Designing a minibinder against a bacterial fumarate lyase domain protein

A lone tryptophan sits among the small nonpolar side chains and acidic residues of a mostly helical site. It belongs to the target, a bacterial fumarate lyase N-terminal domain-containing protein, whose sequence here may cover just one domain.

Target sequence: MIERYARPEMSAIWTEENKFNAWLEVEILACEAWAELGVIPKEDVVTMRKNASFDIGRILEIEQDTRHDVVAFTRAVSESLGEERKWVHYGLTSTDVVDTALSYLLKQANDILLKDIERFVDILKEKAKKSTNIPS

The starting binder, 78 residues long: GLMRIPRQAIHVYFGALEEGYSAEEARALFKFAAVYLLRRNGRPPSPELEREAREALERYGFSPEEAERIVERILARQ

Structure prediction before any mutation:
């Protein structure tokens, strides 16, 4: 139980798809912050949150030209948008995206580990309880 | 500069998730952080932005004082 639950859930965190999902969330949140500052129109950011997407195959294809993973990613996301694509990556560096997303993924991984530890502690408590109650 | 405010607001969002707040709560704190950081940088937020941030906090039961403490705590970890 512990091994199977931890492995699938943990493996899902470290997939290319989940990495790019986290990158996308950082990009959209940045635009939302710019909208709160009055720099980016709110309706553009609402459209971006609704419609922004990526295809991993397309990212890899673009990366052959750019030789830069974040640039390939932002270009691929821009292909999913209309006029509002001009705001993708506005005011961010590639490091901003990668580092912030990594911190988020590490938090997700830590949450899984904590659940596993709690589950393991519960198992140990049940074993101790049974040992105490069993006559020698 | 101005580019720091979006980064700090994003940090508040993810920091709130790390502390166990829901996504909805984290988004409310994100809106408040934008207002708070604008003021801290000497740039008054629009009345609309202030209203939206206040309404978001009220929806999830945060007082302005509580939200400020949370934002400051998260930002101190940068």
């Amino acid at each position: 139980m512990i091994e199977r639950y931890a492995r699938p859930e943990m493996s899902a965190i470290w997939t290319e798809e989940n990495k790019f999902n986290a990158w996308l969330e950082v990009e959209i949140l940045a635009c939302e912050a710019w909208a709160e500052l009055g720099v980016i129109p709110k309706e553009d950011v609402v459209t971006m949150r609704k419609n922004a997407s990526f295809d991993i195959g397309r990212i890899l294809e673009i990366e052959q030209d750019t030789r830069h993973d974040v640039v390939a990613f932002t270009r691929a996301v821009s292909e999913s948008l209309g006029e509002e694509r001009k705001w993708v990556h506005y005011g961010l560096t590639s490091t901003d995206v990668v580092d912030t997303a990594l911190s988020y993924l590490l938090k997700q991984a830590n949450d899984i580990l904590l659940k596993d530890i709690e589950r393991f502690v519960d198992i140990l408590k049940e074993k101790a309880k049974k040992s105490t109650n069993i006559p020698s | 500069g101005l580019m720091r405010i979006p980064r700090q607001a994003i940090h508040v969002y993810f920091g709130a998730l790390e502390e166990g707040y829901s996504a909805e709560e984290a988004r409310a704190l994100f809106k408040f952080a934008a207002v708070y950081l604008l003021r801290r940088n000497g740039r008054p937020p629009s009345p609309e932005l202030e209203r939206e941030a206040r309404e978001a906090l009220e929806r999830y039961g945060f007082s302005p004082e509580e939200a400020e403490r949370i934002v400051e705590r998260i930002l101190a970890r940068q």

All structures and outcomes here are computed predictions, and none has been checked by experiment.

The binder's first helix runs from the target's Trp34 to its Tyr104, while the second and third lie near the target's Glu36. Each candidate edits the current lead, meaning the best design so far. Edits always name binder residues, and target residues are identified as such.

1. What do Phe14→Tyr in helix 1 and Glu24→Arg and Ala34→Gln in helix 2 do? Predicted affinity increases greatly, and this candidate becomes the current lead. Tyr14 keeps the old ring's contacts with target Val26, Leu29, Thr100 and Tyr104 while adding a hydroxyl. Gln34 reaches target Ala33 as well as Glu36, and position 24 has no lasting contact in either form. No single edit can take the credit.

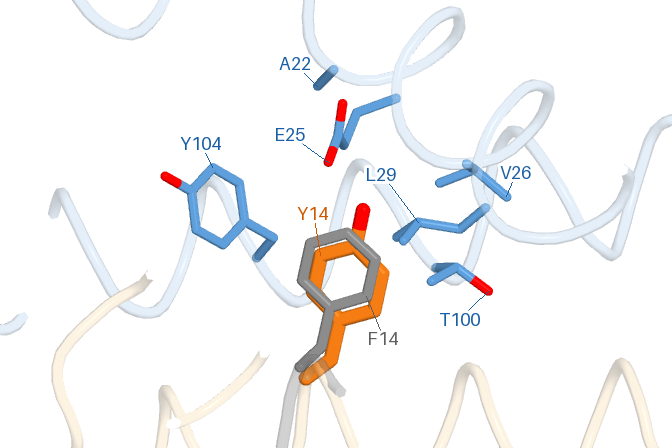
Phe14→Tyr, with the old side chain gray, the new one orange and target residues, including Val26, Leu29 and Tyr104, blue. In every panel, a dashed line is a polar contact in that particular model; a bond that most other predictions lack is treated as absent in the text.

2. How does helix 2 take Arg27→Phe and Leu38→Arg? The candidate scores far below the current lead, and the model cannot place it reliably. Arg27 forms a salt bridge with target Glu32, and Leu38 rests against target Leu37. Exchanging charged and nonpolar character probably mismatches both sites.

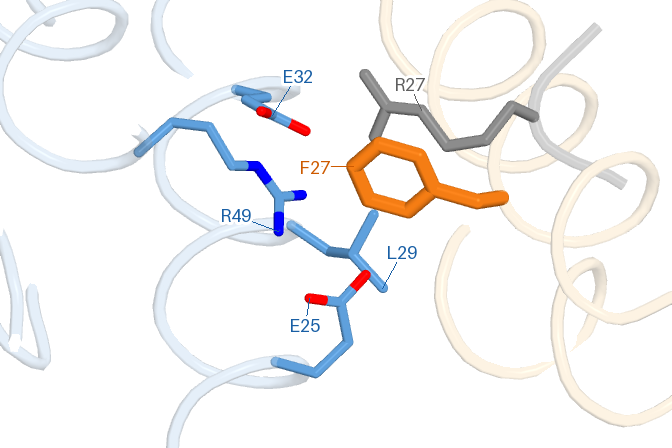
Arg27→Phe, overlaid on the earlier design's pose, near target Glu32 and Arg49.

3. What follows from Tyr14→Leu with the loop edit Arg43→Val? By the model, binding is much less likely, and the binder's position is uncertain. Arg43 only grazes target Leu37, whereas Tyr14 spans the target from Val26 to Tyr104, so losing the ring is the likelier cause.

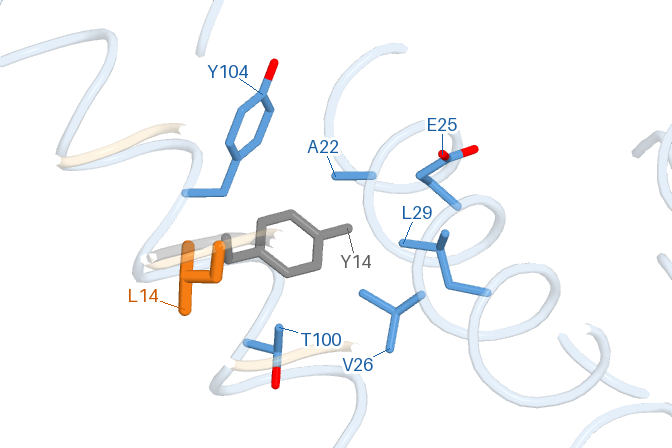
Tyr14→Leu, overlaid on the earlier design's pose, beside target Val26, Leu29 and Tyr104.

4. What about Phe30→Asn in helix 2 and Leu49→Pro in helix 3? Predicted affinity decreases sharply, leaving no dependable model of the complex. In the current lead, Phe30 covers target Leu29, Glu32 and Ala33, and Leu49 meets target Glu36. Asparagine offers little nonpolar surface and proline can disrupt a helix, so either could be responsible.

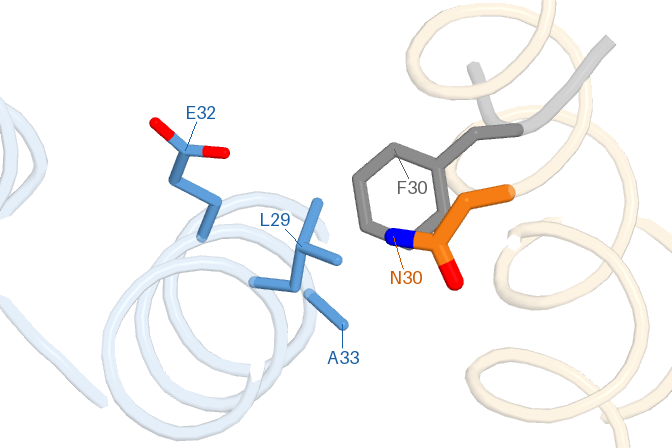
Phe30→Asn beside target Leu29, Glu32 and Ala33.

5. How do Pro6→Val and Arg7→Lys fare in helix 1? The candidate scores above the current lead and replaces it. Val6 retains target Ala33 and Trp34 but trades target Leu37 for Ala30. Lys7 keeps the salt bridge to target Asp96, without arginine's hydrogen bond to the backbone of target Gly91. Valine may fit the alanine-lined surface better, though its effect is not isolated.

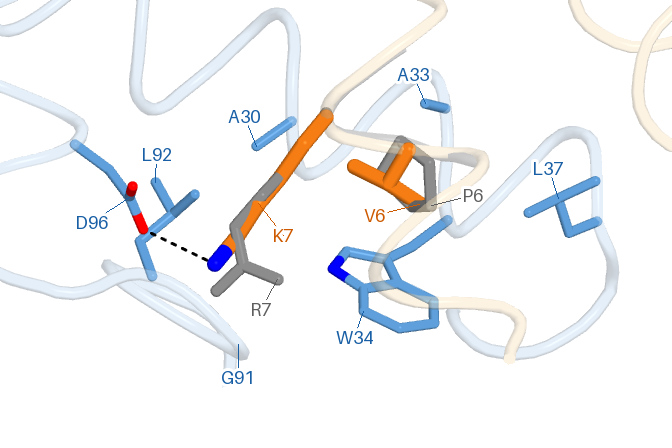
Pro6→Val and Arg7→Lys with target Ala30, Ala33, Trp34 and Asp96.

6. Where do Val6→Leu and, in helix 2, Lys31→Ile leave the design? It is far less likely to bind, by the model, which finds no convincing placement. Leucine may be too long for the space valine occupies against target Ala30, Ala33 and Trp34. Isoleucine also cannot reproduce Lys31's salt bridge to target Glu36.

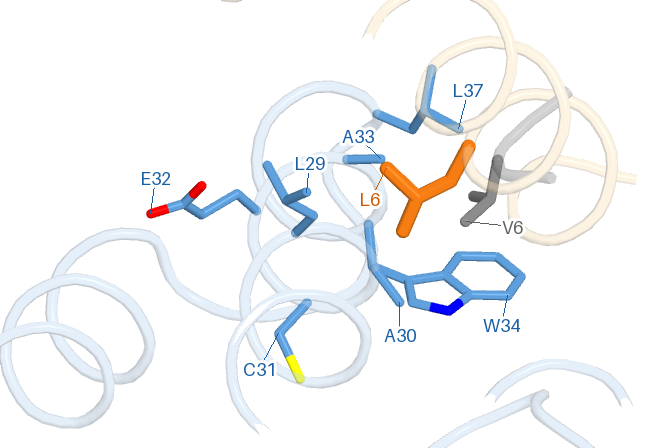
Val6→Leu, overlaid on the earlier design's pose, near target Ala30, Ala33 and Trp34.

7. What happens with Tyr14→Ile and Glu18→Asp, both in helix 1? Predicted affinity decreases. Asp18 still meets target Lys107, but of tyrosine's partners Ile14 retains only target Tyr104, which the binder's Leu17 no longer reaches. A new contact between Met3 and target Leu92 apparently fails to make up for the lost coverage.

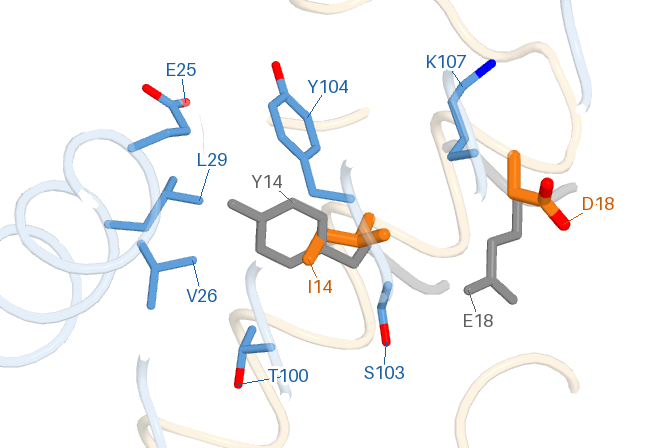
Tyr14→Ile and Glu18→Asp near target Thr100, Tyr104 and Lys107.

8. How does the model judge Met3→Leu in helix 1 with Arg27→Lys? It finds binding more likely, and both edits join the current lead. Leu3 touches target Trp34 and Gly91, as methionine does. Lys27 preserves the salt bridge to target Glu32 and remains near the like-charged target Arg49, but also lies against target Leu29. That added packing may contribute.

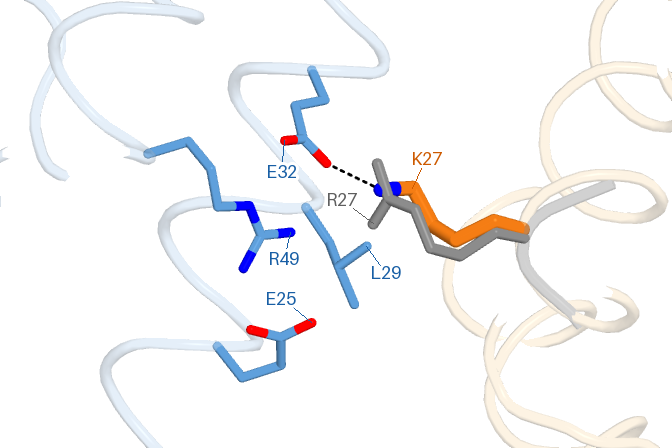
Arg27→Lys among target Leu29, Glu32 and Arg49.

9. What comes of Ile10→Leu and Tyr13→Met in helix 1? The candidate scores far below the current lead. Ile10 sits against target Leu29 and Ala30, whereas Leu10 merely brushes target Ala30 and Leu92. Met13 keeps the contact with target Leu29, but Tyr14 leaves target Val26, Leu29 and Tyr104 for Asp99 and Ser103. Modest changes of shape seem able to displace a neighbor.

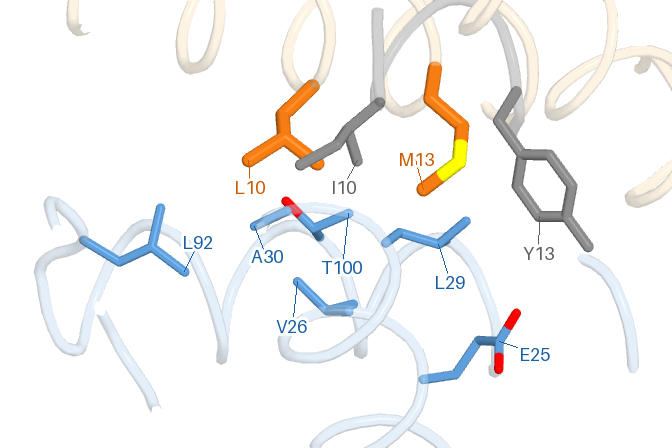
Ile10→Leu and Tyr13→Met with target Leu29, Ala30 and Leu92.

10. What if Val6→Ala accompanies Tyr14→Val? A large decrease in predicted affinity follows. Ala6 loses target Ala30 and Ala33, keeping only Trp34, and Val14 keeps only target Thr100. In helix 2, Lys27 parts from target Leu29 and Glu32, and Gln34 from target Ala33. The smaller side chains probably leave the interface underfilled.

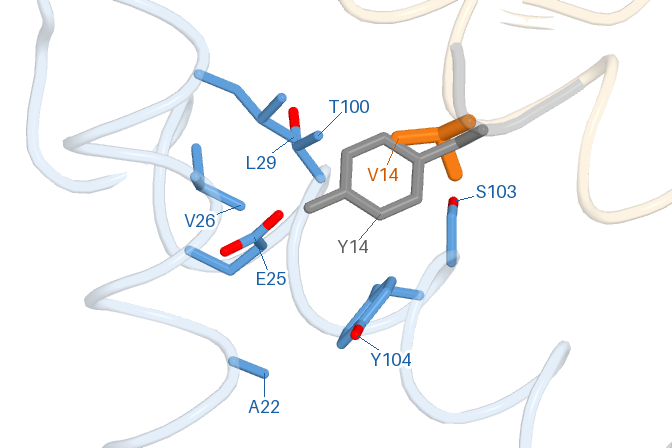
Tyr14→Val near target Val26, Leu29, Thr100 and Tyr104.

11. How does the start of helix 1 respond to Leu2→Asp and Leu3→Phe? This candidate is less likely to bind, by the model. Asp2 still meets target Trp34 and Leu37, but a charge probably suits those nonpolar partners poorly. Phe3 holds target Trp34 and loses Gly91, which may add to the cost.

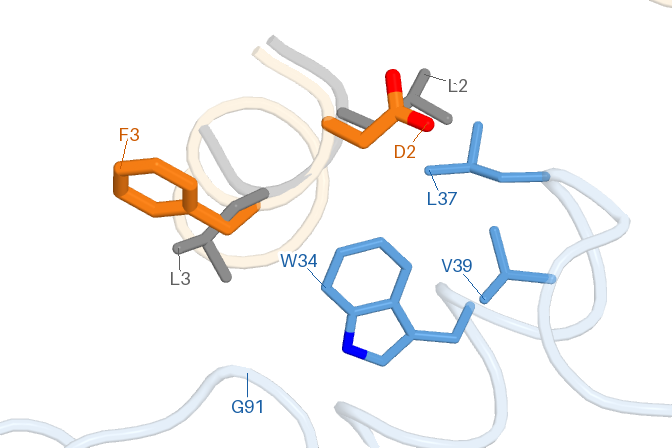
Leu2→Asp and Leu3→Phe around target Trp34, Leu37 and Gly91.

12. What is the effect of Lys27→Gln with Gln34→Ala? Predicted affinity decreases. Neutral Gln27 gives up target Leu29 and the salt bridge to Glu32, while Ala34 keeps target Glu36 but falls short of Ala33. Lys31 also loses its bridge to target Glu36, suggesting a looser hold on the acidic stretch.

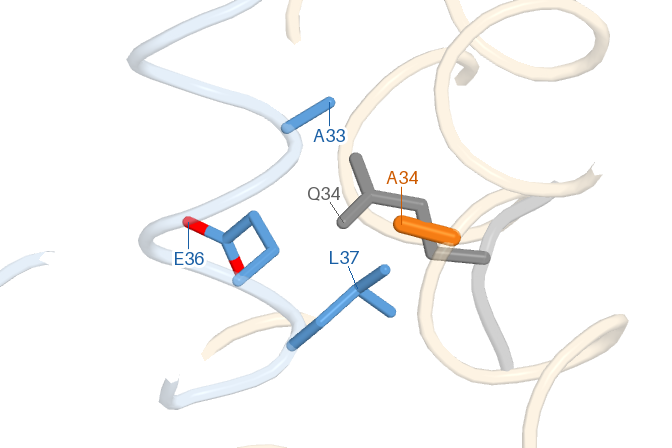
Gln34→Ala beside target Ala33, Glu36 and Leu37.

13. How do Tyr13→Lys and Lys27→His compare with the current lead? Together they score far below it. Lys13 keeps target Leu29 and gains a salt bridge to target Glu25, but approaches the positive target Arg49. His27, probably mostly uncharged, only skims target Leu29 and Glu32. A new salt bridge need not repay the loss of a ring and an existing bridge.

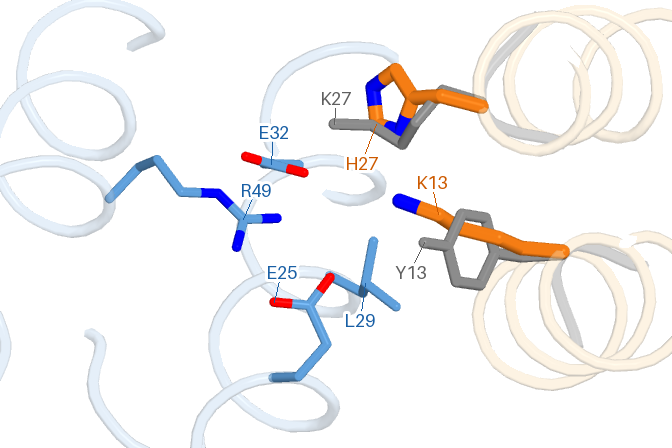
Tyr13→Lys and Lys27→His with target Glu25, Leu29, Glu32 and Arg49.

14. What do Lys27→Asp, Phe30→Met and Gln34→His do together? The model rates binding much less likely and settles on no trustworthy arrangement. Aspartate would put a negative charge where lysine pairs with target Glu32, so repulsion is plausible. The other edits alter side chains that cover target Leu29, Ala33 and Glu36, and may share the blame.

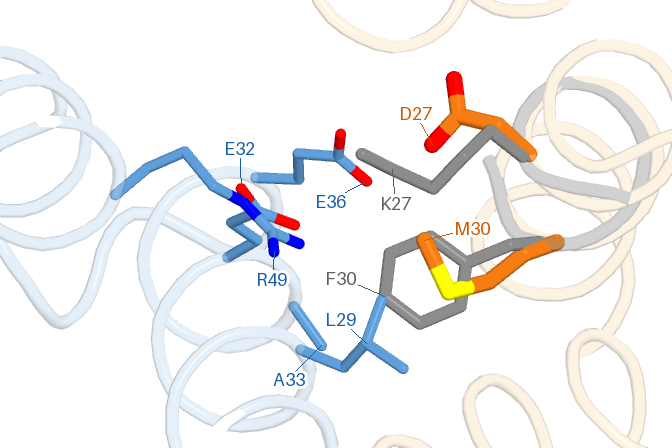
Lys27→Asp and Phe30→Met, overlaid on the earlier design's pose, near target Leu29, Glu32 and Ala33.

15. And Lys7→Trp, Glu18→Tyr and Gln34→Arg? Predicted affinity decreases steeply. Trp7 spreads across target Val26, Leu92, Asp96, Val97 and Thr100 but forfeits lysine's salt bridge, while Tyr18 stays against target Lys107. Arg34 gains a hydrogen bond to the backbone of target Glu32 and a bridge to target Glu36, as Lys31 loses its own. Burying target Asp96 without a charged partner may outweigh the added contacts.

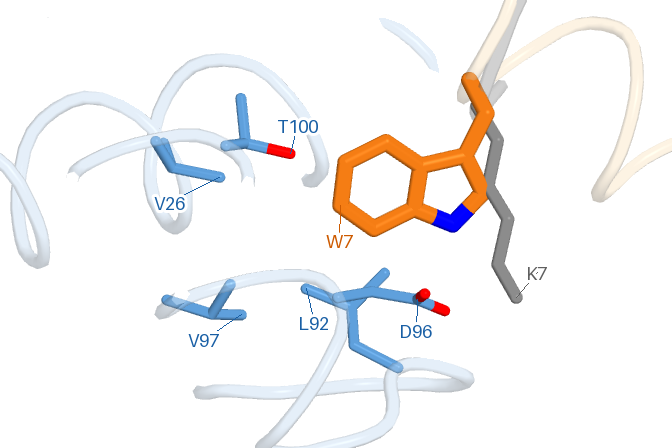
Lys7→Trp among target Val26, Leu92, Asp96, Val97 and Thr100.

16. What happens when Tyr14→Phe and Gln34→Ala restore two starting residues? The candidate scores below the current lead. Phe14 trades target Thr100 for Glu25, Ala34 loses target Ala33, and Lys31's bridge to target Glu36 disappears. This suggests that the hydroxyl, the glutamine or both are useful, without separating them.

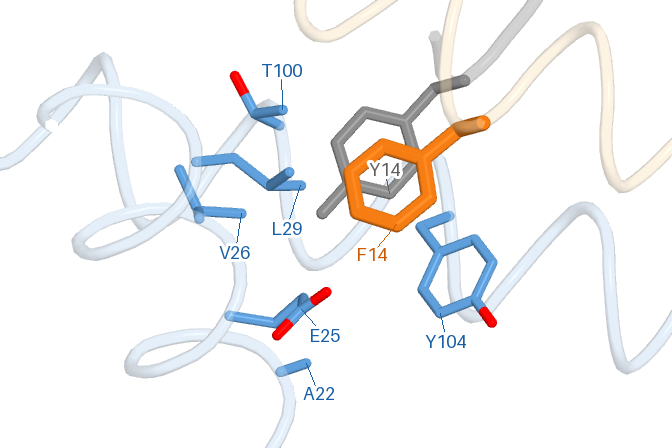
Tyr14→Phe beside target Glu25, Val26, Thr100 and Tyr104.

17. Where does pairing Lys7→Glu with Tyr14→Ile take the design? Binding becomes far less likely, by the model, and the predicted complex is unreliable. Glutamate would face target Asp96 with a like charge in place of a salt bridge. Isoleucine at 14 accompanies a milder decrease in candidate 7, so the charge reversal probably adds harm.

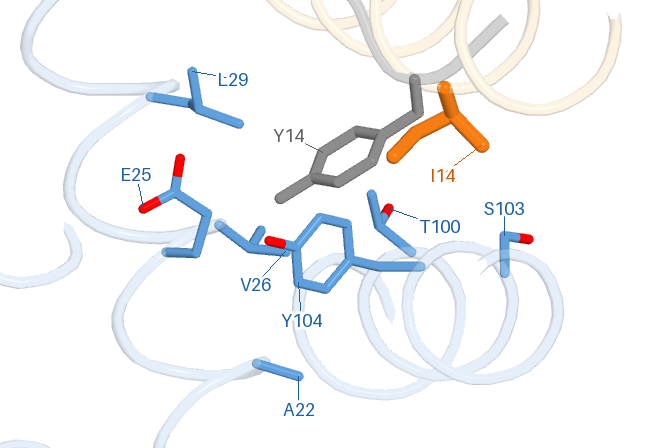
Tyr14→Ile near target Val26, Leu29, Thr100 and Tyr104.

18. How do Leu38→Phe and Leu49→Met turn out? Predicted affinity decreases. Phe38 meets target Leu37 just as leucine does, while Met49 exchanges steady contact with target Glu36 for a glancing approach to target Glu36 and Leu37. Looser packing may matter, but the contacts explain little here.

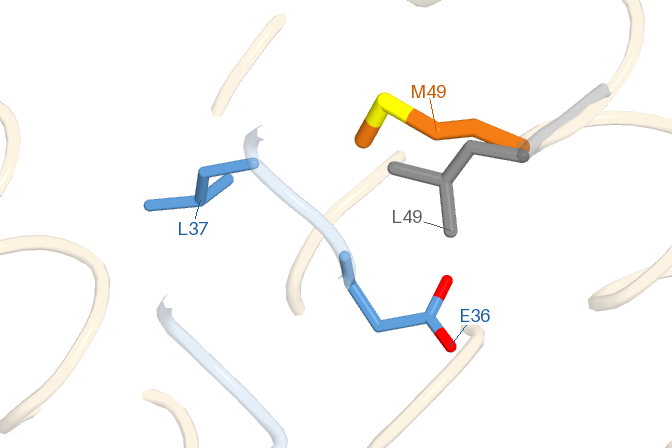
Leu49→Met beside target Glu36 and Leu37.

19. What do Ile5→Val in helix 1 and Glu48→Ile in helix 3 bring? Predicted affinity is essentially unchanged, and the current lead stays. Val5 preserves the contact with target Leu37. Ile48 loses the salt bridge to target Lys42 and hardly reaches it, so that bridge seems dispensable, unless the edits offset each other.

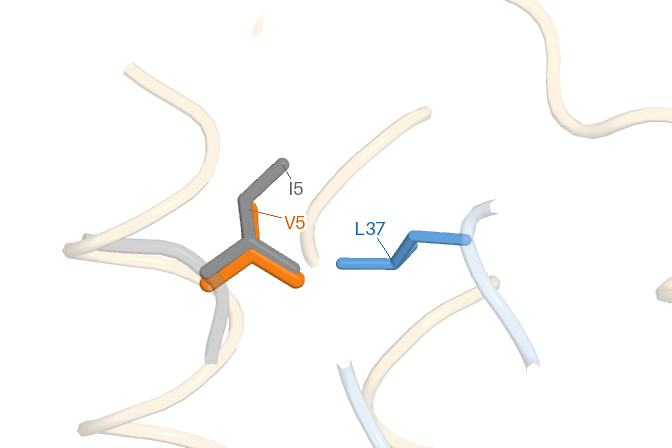
Ile5→Val next to target Leu37.

The best design overall is candidate 8, which scores far above the start and has a confidently modelled interface. It carries Met3→Leu, Pro6→Val, Arg7→Lys, Phe14→Tyr, Glu24→Arg, Arg27→Lys and Ala34→Gln.

Final sequence: GLLRIVKQAIHVYYGALEEGYSAREAKALFKFAQVYLLRRNGRPPSPELEREAREALERYGFSPEEAERIVERILARQ

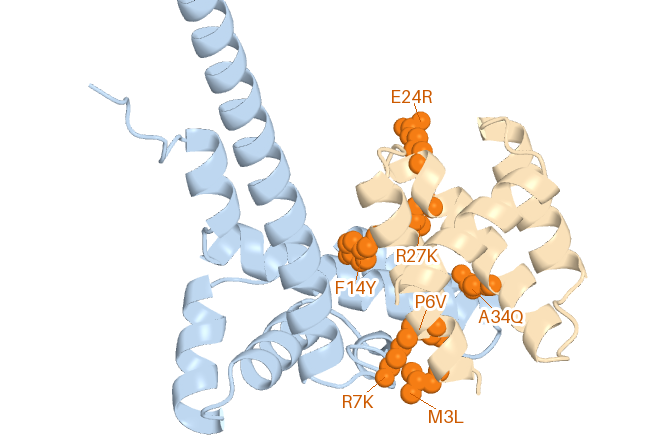
The final complex, with the target pale blue, the binder pale orange and side chains that differ from the start as orange spheres.

Against this target, the predictions favor closely fitted nonpolar contacts bordered by positive charges, although each preference is inferred from edits made in combination. On binder helix 1, that means leucines at 2 and 3 against target Trp34, a compact valine at 6 over target Ala30 and Ala33, and Ile10 and Tyr13 on target Leu29. Position 14 does best with an aromatic ring, here tyrosine, spanning target Val26, Leu29, Thr100 and Tyr104. On helix 2, Phe30, Gln34 and Leu38 extend the coverage to target Leu37. Lysines at 7, 27 and 31 pair with target Asp96, Glu32 and Glu36, respectively.

The predictions disfavor candidates with an aliphatic residue at 14, leucine or alanine at 6, reshaped side chains at 10 and 13, no ring at 30, or a charge against target Trp34 or Leu37. They also disfavor every candidate that makes one of those three lysines neutral or acidic, even when it gains contacts in exchange. Positions 5 and 48 appear to leave more room for change.